Designing a minibinder for a Chitinophaga DUF3592 protein

A phenylalanine, with its broad aromatic ring, stands out from a patch of strands on the DUF3592 domain-containing protein of Chitinophaga jiangningensis. This protein is the target, and the starting design is a helical minibinder of 73 residues.

Target sequence: MVKRSFAAKKKKPEKGIKYYLQWAWVPILGWLIYSFIVHRMENLRLVNHGKFAMGNVTDQWRGKSPATVYLFDVNGHFYSGSVKIVAGYAIGDSIVVVYDPGDPDLNRPYRYLQENFDMPLHSDSTLPR

Starting binder sequence: QKREEAREAYRAFIRRFFSAPPEERERIFIEAFEHFRENYDDEEFLIKLRVIYRVYARSKARENGGSAAALFA

All structures and outcomes here are computed predictions, and none has been tested by experiment. Each round mutates the reference, meaning the best design so far, and is judged against it. Mutations are always in the binder.

Problem 1. The starting design has no reliable placement on the target, so Arg25, in helix 2, has no contacts to go by. What does Arg25Lys do?

Solution. It is predicted to diminish binding and is dropped. The placement stays uncertain, so contacts cannot explain why.

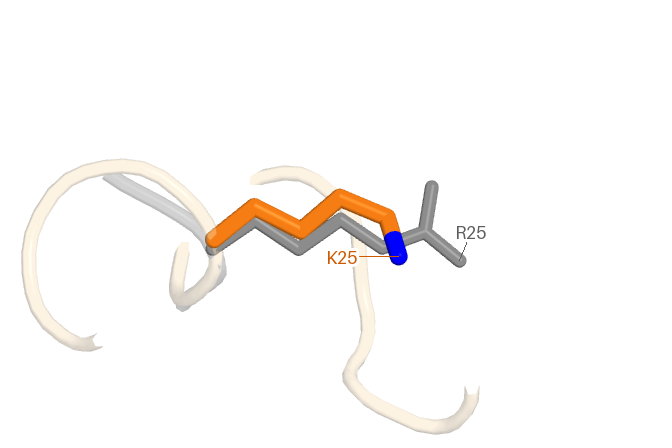
Arg25Lys, with the old side chain gray and the new one orange; target residues are blue in these close-ups, but none is near enough here. Each close-up shows one of several predicted models, with close polar atoms joined by dashes; the discussion ignores those that don't recur across predictions.

Problem 2. Lys48, in helix 3, likewise has no assignable partners. How does Lys48Leu fare?

Solution. The variant is expected to be a weaker binder, and Lys48 stays. There is still no trustworthy pose from which to infer a reason.

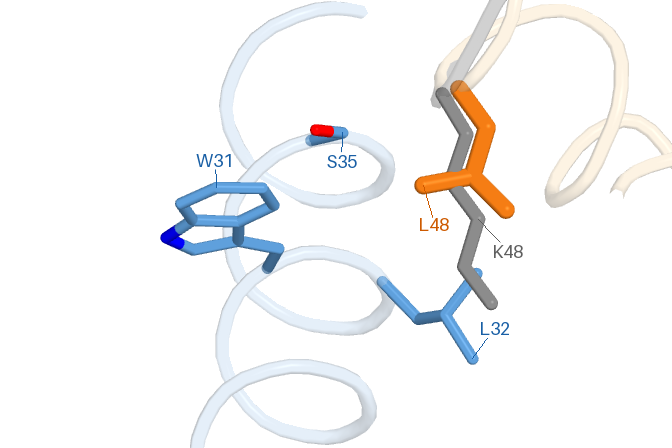
Lys48Leu, with the old binder overlaid on the new pose beside target Trp31, Leu32 and Ser35.

Problem 3. Glu38Arg reverses a charge in helix 2, again with no known contacts. What follows?

Solution. The mutation is predicted to boost binding and enters the reference. A pose now emerges, although Arg38 makes no lasting contact with the target. Any benefit is presumably indirect.

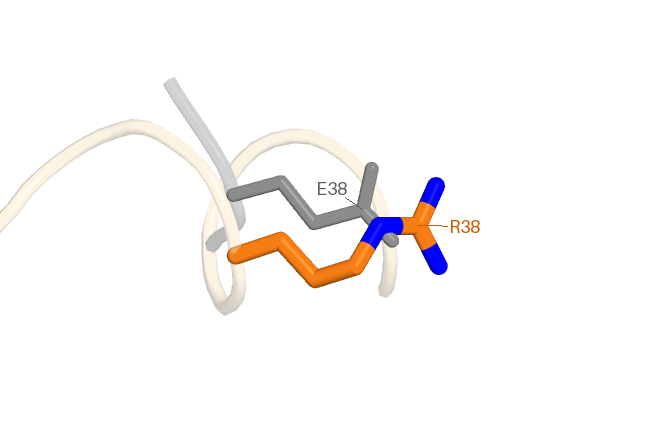
Glu38Arg, with no target residue near enough to draw.

Problem 4. Phe18, in helix 1, rests against target Leu71 and Phe78. What is the effect of Phe18Lys?

Solution. A much stronger binder is expected, and it becomes the reference. Lys18 still touches target Leu71 and adds a hydrogen bond to Ser80. Binder Phe17 and Arg25 now lie against target Phe78, and Arg25 bonds to the backbone of target Gly76. Lysine probably suits this spot because its carbon chain can cover leucine while its amine reaches a hydroxyl.

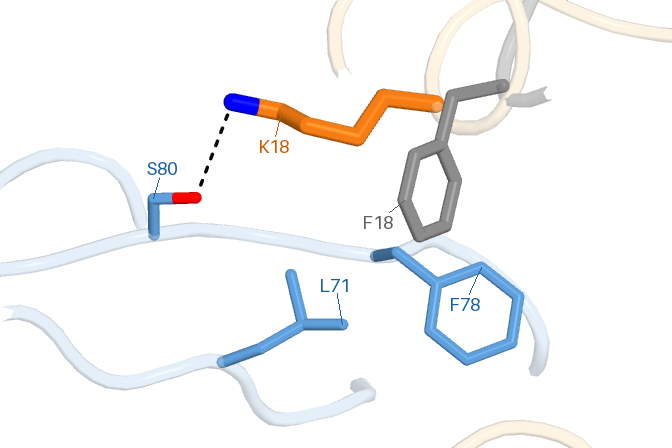
Phe18Lys with target Leu71, Phe78 and Ser80.

Problem 5. Lys48 now lies against target Asp59 and Ile91, forming a salt bridge with the aspartate. What does Lys48Leu do in this setting?

Solution. It is predicted to diminish binding greatly and is discarded. The binder adopts a different pose, with Leu48 against target Leu127. Leucine cannot pair with a carboxylate, so the salt bridge may have helped fix the earlier placement.

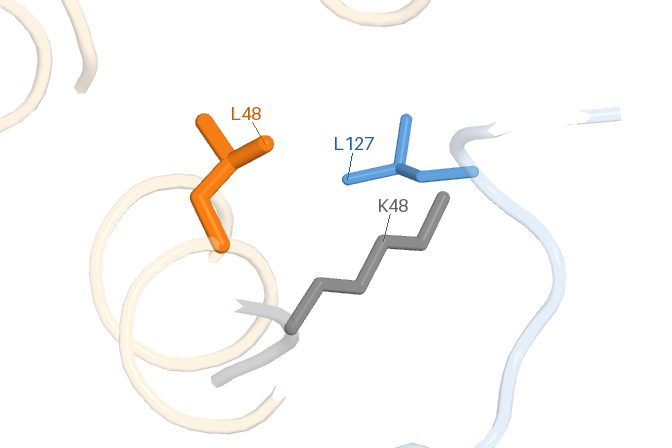
Lys48Leu, with the old binder overlaid on the new pose beside target Leu127.

Problem 6. Phe17, in helix 1, meets the ring of target Phe78. How does Phe17Met compare?

Solution. This is expected to be a far weaker binder, so Phe17 remains. No dependable pose survives. Flexible methionine may be a poor substitute for a flat ring against an aromatic partner.

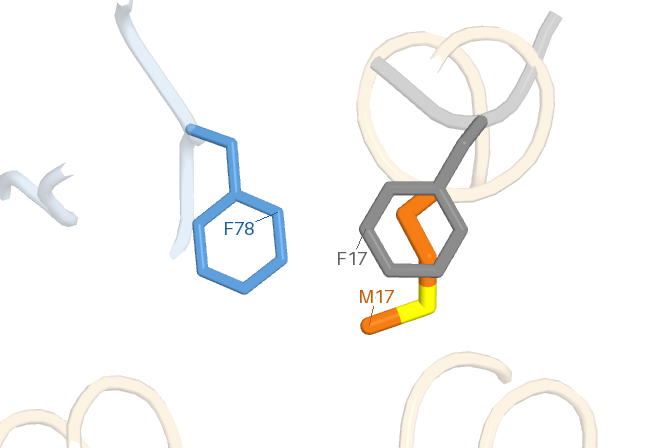
Phe17Met with target Phe78.

Problem 7. Arg58, in helix 3, leans on target Met54 and hydrogen bonds to its backbone and to Asn56. What comes of Arg58Val?

Solution. Predicted binding diminishes, and the reference stands. Val58 holds no stable contact, and binder Val55 loses touch with target Phe72. Valine likely lacks both the reach and the hydrogen bond donors needed here.

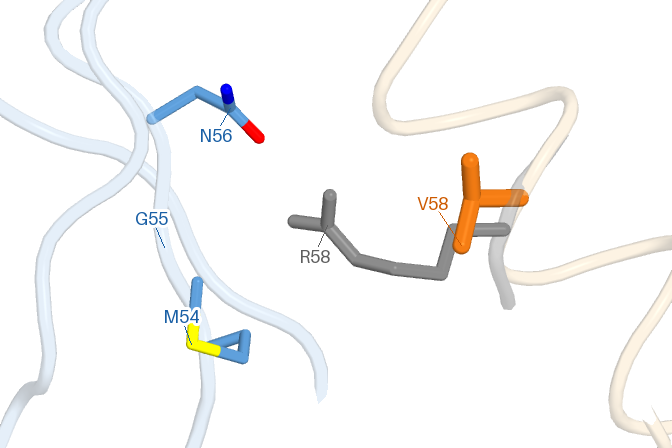
Arg58Val with target Met54, Gly55 and Asn56.

Problem 8. Val51Leu, Arg54Thr and Val55Ile arrive together in helix 3. Val51 touches target Thr58 and Gly92, Arg54 bonds to that glycine's backbone, and Val55 nestles among target Asn56, Leu71, Phe72 and Phe78. What is their joint effect?

Solution. They are predicted to diminish binding sharply, and none is kept. Leu51 retains its partners, but Thr54 disengages, Ile55 misses target Phe72, and binder Arg58 loses its bond to target Met54. Extra bulk may lift the helix, though no single mutation can be blamed.

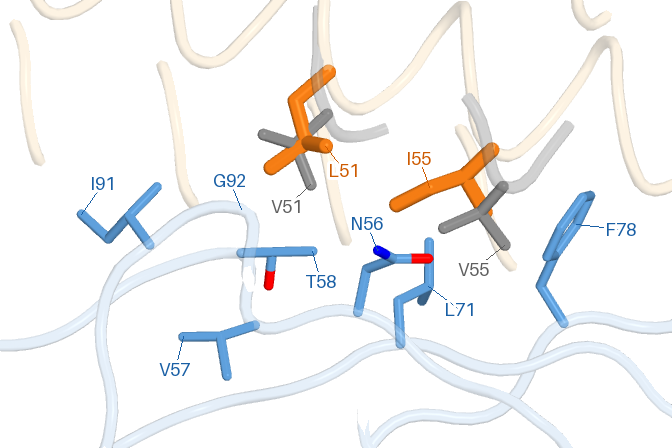
Val55Ile and Val51Leu with target residues including Asn56, Thr58, Leu71, Phe78 and Gly92.

Problem 9. Ile47, in helix 3, only grazes target Ile91. What happens with Ile47Ala?

Solution. The result is expected to be a stronger binder and takes over as the reference. Ala47 has no persistent target contact, so contacts do not explain the gain. Alanine may favor the helix or leave it room to settle.

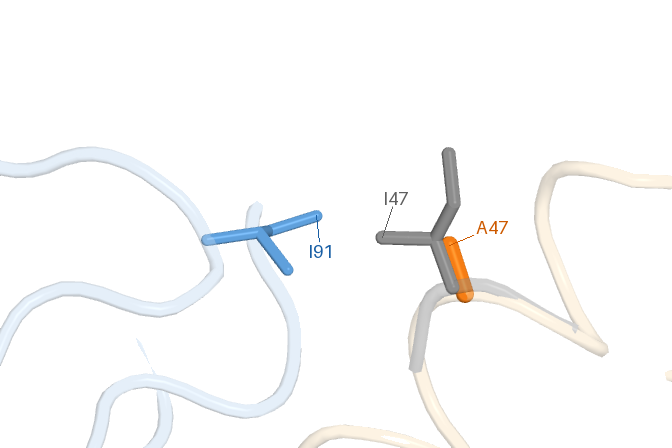
Ile47Ala with target Ile91.

Problem 10. Arg58 still hydrogen bonds to target Asn56 and the Met54 backbone. How does Arg58Ile fare?

Solution. It is predicted to diminish binding markedly, so arginine stays. Ile58 merely brushes target Asn56, while binder Lys48 and Ile52 lose their packing against target Asp59 and Leu71, respectively. As with valine, a branched nonpolar side chain seems unable to replace arginine's polar links.

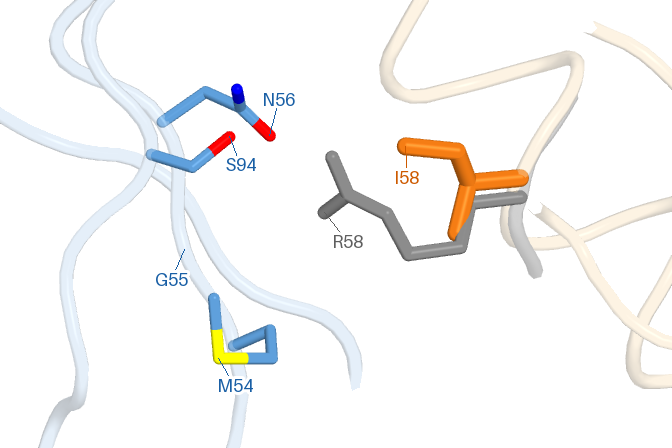
Arg58Ile with target Met54, Gly55, Asn56 and Ser94.

Problem 11. Ser59, in helix 3, sits against target Asp73 and Phe78 and hydrogen bonds to the aspartate. What does Ser59Lys bring?

Solution. A much weaker binder is expected, and the variant is set aside. Its placement is uncertain. Although lysine complements aspartate in charge, it is probably too long for the space serine occupies.

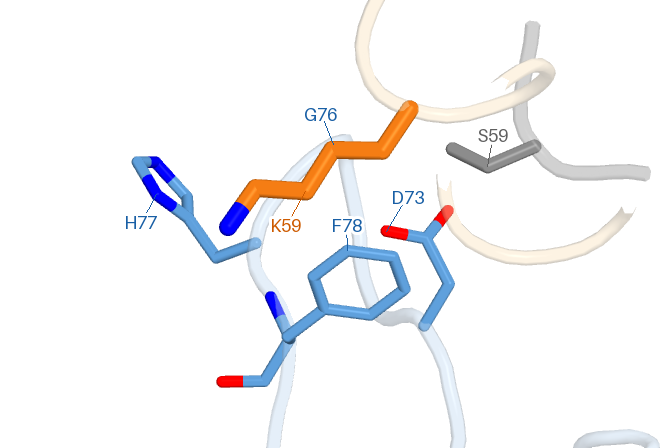
Ser59Lys with target Asp73, Gly76, His77 and Phe78.

Problem 12. Val55 contacts target Asn56, Leu71, Phe72 and Phe78. What results from Val55Pro?

Solution. Binding is predicted to diminish steeply, and valine is retained. The variant finds no convincing pose. Proline lacks the backbone hydrogen that a helix uses for bonding, so it may distort helix 3 at the center of the interface.

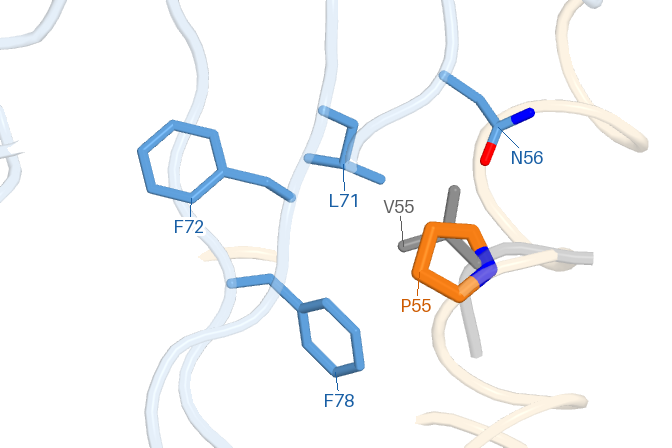
Val55Pro, overlaid on the earlier pose, with target Asn56, Leu71, Phe72 and Phe78.

Problem 13. Lys2, in helix 1, has no regular partner, Val51 touches target Thr58 and Gly92, and Arg54 bonds to that glycine's backbone. What do Lys2Arg, Val51Ser and Arg54Glu do together?

Solution. The trio is predicted to boost binding, and all are carried forward. Ser51 keeps touching target Thr58, bonds to the backbone of Val57, and bonds to Asn56 through both its own backbone and its side chain. Glu54 also bonds to target Asn56, while Arg2 stays unengaged. An asparagine amide both donates and accepts hydrogen bonds, making this network a plausible cause, but the mutations' separate shares are unknown.

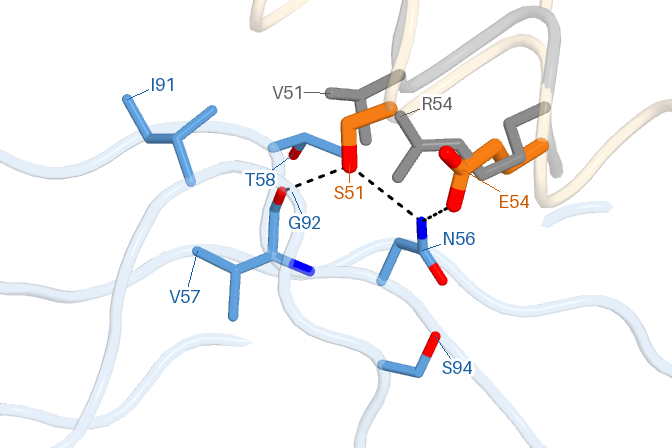
Val51Ser and Arg54Glu with target residues including Asn56, Val57, Thr58 and Gly92.

Problem 14. Ala47 now lightly touches target Ile91. How does Ala47Phe compare?

Solution. It is expected to be a weaker binder, leaving the reference unchanged. Phe47 presses against target Ile91 and Gly92, but binder Ser51 loses its packing with target Thr58. Since alanine also outperforms isoleucine, bulk here probably hinders the fit nearby.

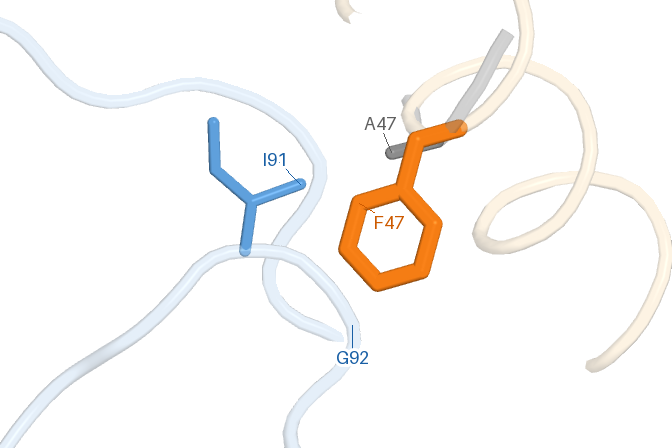
Ala47Phe with target Ile91 and Gly92.

Problem 15. Phe17 meets target Phe78, Ile52 in helix 3 touches target Thr58 and Leu71, and Glu54 bonds to target Asn56. What follows from combining Phe17Ala, Ile52Pro and Glu54Asp?

Solution. The combination is predicted to diminish binding severely and is dropped. No reliable pose remains. The lost ring, the proline within a helix and the shorter acid could each contribute.

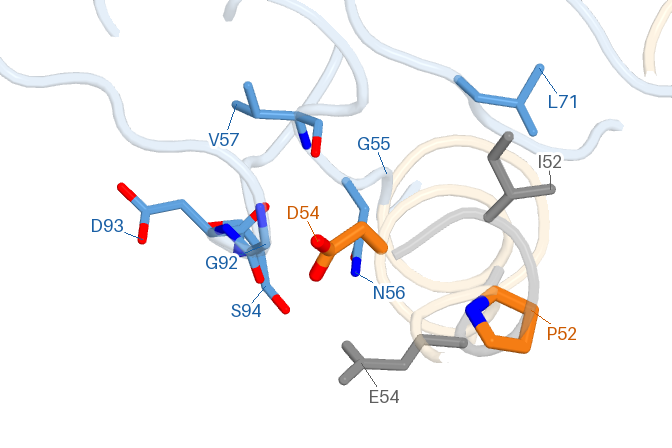
Ile52Pro and Glu54Asp, overlaid on the earlier pose, with target residues including Asn56, Leu71 and Gly92.

Problem 16. Lys48 runs along target Thr58, Asp59 and Ile91, with its salt bridge to Asp59. What does Lys48Ser do?

Solution. A weaker binder is expected, so lysine is kept. Ser48 hydrogen bonds to the backbone of target Thr58, and binder Arg7 takes up a salt bridge with target Asp59. These apparently do not make up for lysine's length and charge.

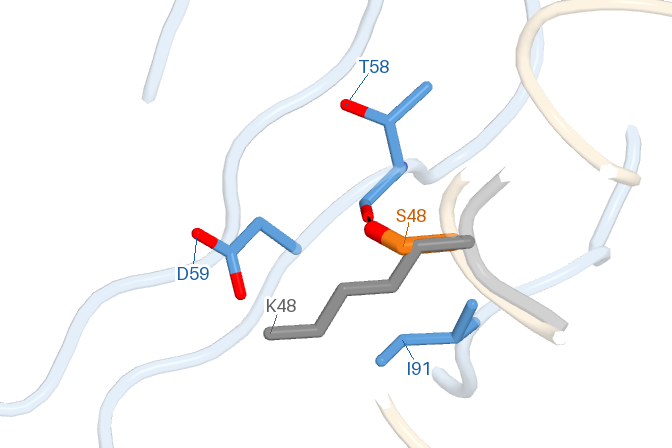
Lys48Ser with target Thr58, Asp59 and Ile91.

Problem 17. Tyr10, in helix 1, hydrogen bonds to the backbone of target Thr58. What is the effect of Tyr10Leu?

Solution. The mutation is predicted to diminish binding greatly and is not adopted. The pose becomes uncertain. Leucine has neither tyrosine's reach nor its hydroxyl, which suggests that the bond helps anchor helix 1, though the ring may matter too.

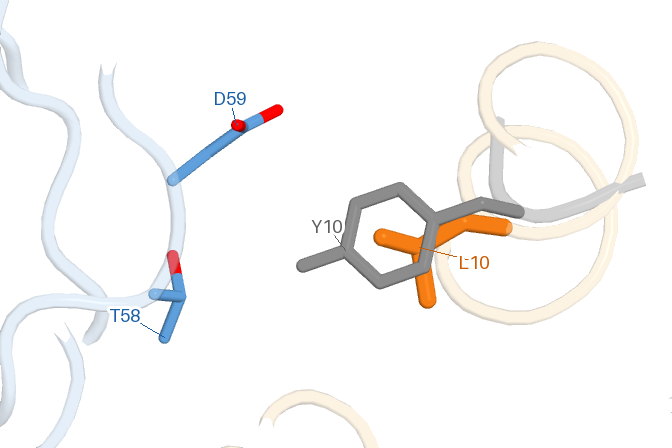
Tyr10Leu, overlaid on the earlier pose, with target Thr58 and Asp59.

Problem 18. Lys48 pairs with target Asp59 and also touches Thr58 and Ile91. How does Lys48Arg fare?

Solution. Predicted binding is essentially unchanged, and the reference keeps lysine. Arg48 preserves the salt bridge and the contact with target Ile91, and bonds to the backbone of target Gln60. Binder Arg7 also pairs with target Asp59. Either long, positive side chain seems to serve, with no evident gain from the added bonds.

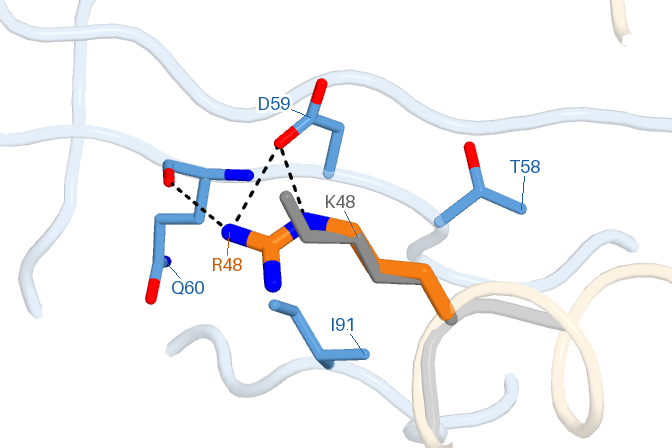
Lys48Arg with target Thr58, Asp59, Gln60 and Ile91.

The best design is the reference from round 13, carrying Lys2Arg, Phe18Lys, Glu38Arg, Ile47Ala, Val51Ser and Arg54Glu. It is expected to be a far stronger binder than the start, and its interface is modelled with confidence.

Final binder sequence: QRREEAREAYRAFIRRFKSAPPEERERIFIEAFEHFRRNYDDEEFLAKLRSIYEVYARSKARENGGSAAALFA

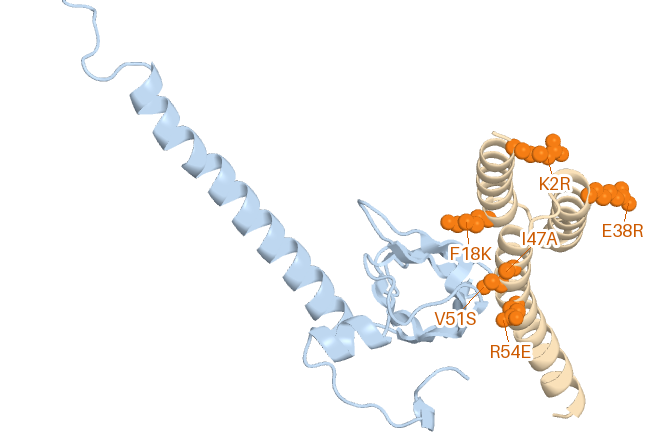
The final complex, with the target pale blue, the binder pale orange and side chains that differ from the start as orange spheres.

The predictions favor a binder that lays helix 3 against the target's strands and surrounds target Phe78 and Leu71. Binder Phe17, Ile52, Val55 and Tyr56 supply nonpolar packing, with an aromatic ring preferred at position 17. At the rim, Lys18 and Arg25 combine packing with hydrogen bonds to target Ser80 and Gly76, respectively.

Around this core, the predictions favor polar groups of suitable length. Binder position 48 takes lysine or arginine for target Asp59, and Tyr10 reaches the backbone of target Thr58. Binder Ser51, Glu54 and Arg58 converge on target Asn56, while the small Ser59 and the untested Arg62 engage target Asp73. Binder position 47 does best small.

The changes to avoid in the binder, according to these predictions, are bulk at positions 47 and 59, aliphatic replacements at 10, 17, 48 and 58, and proline within helix 3.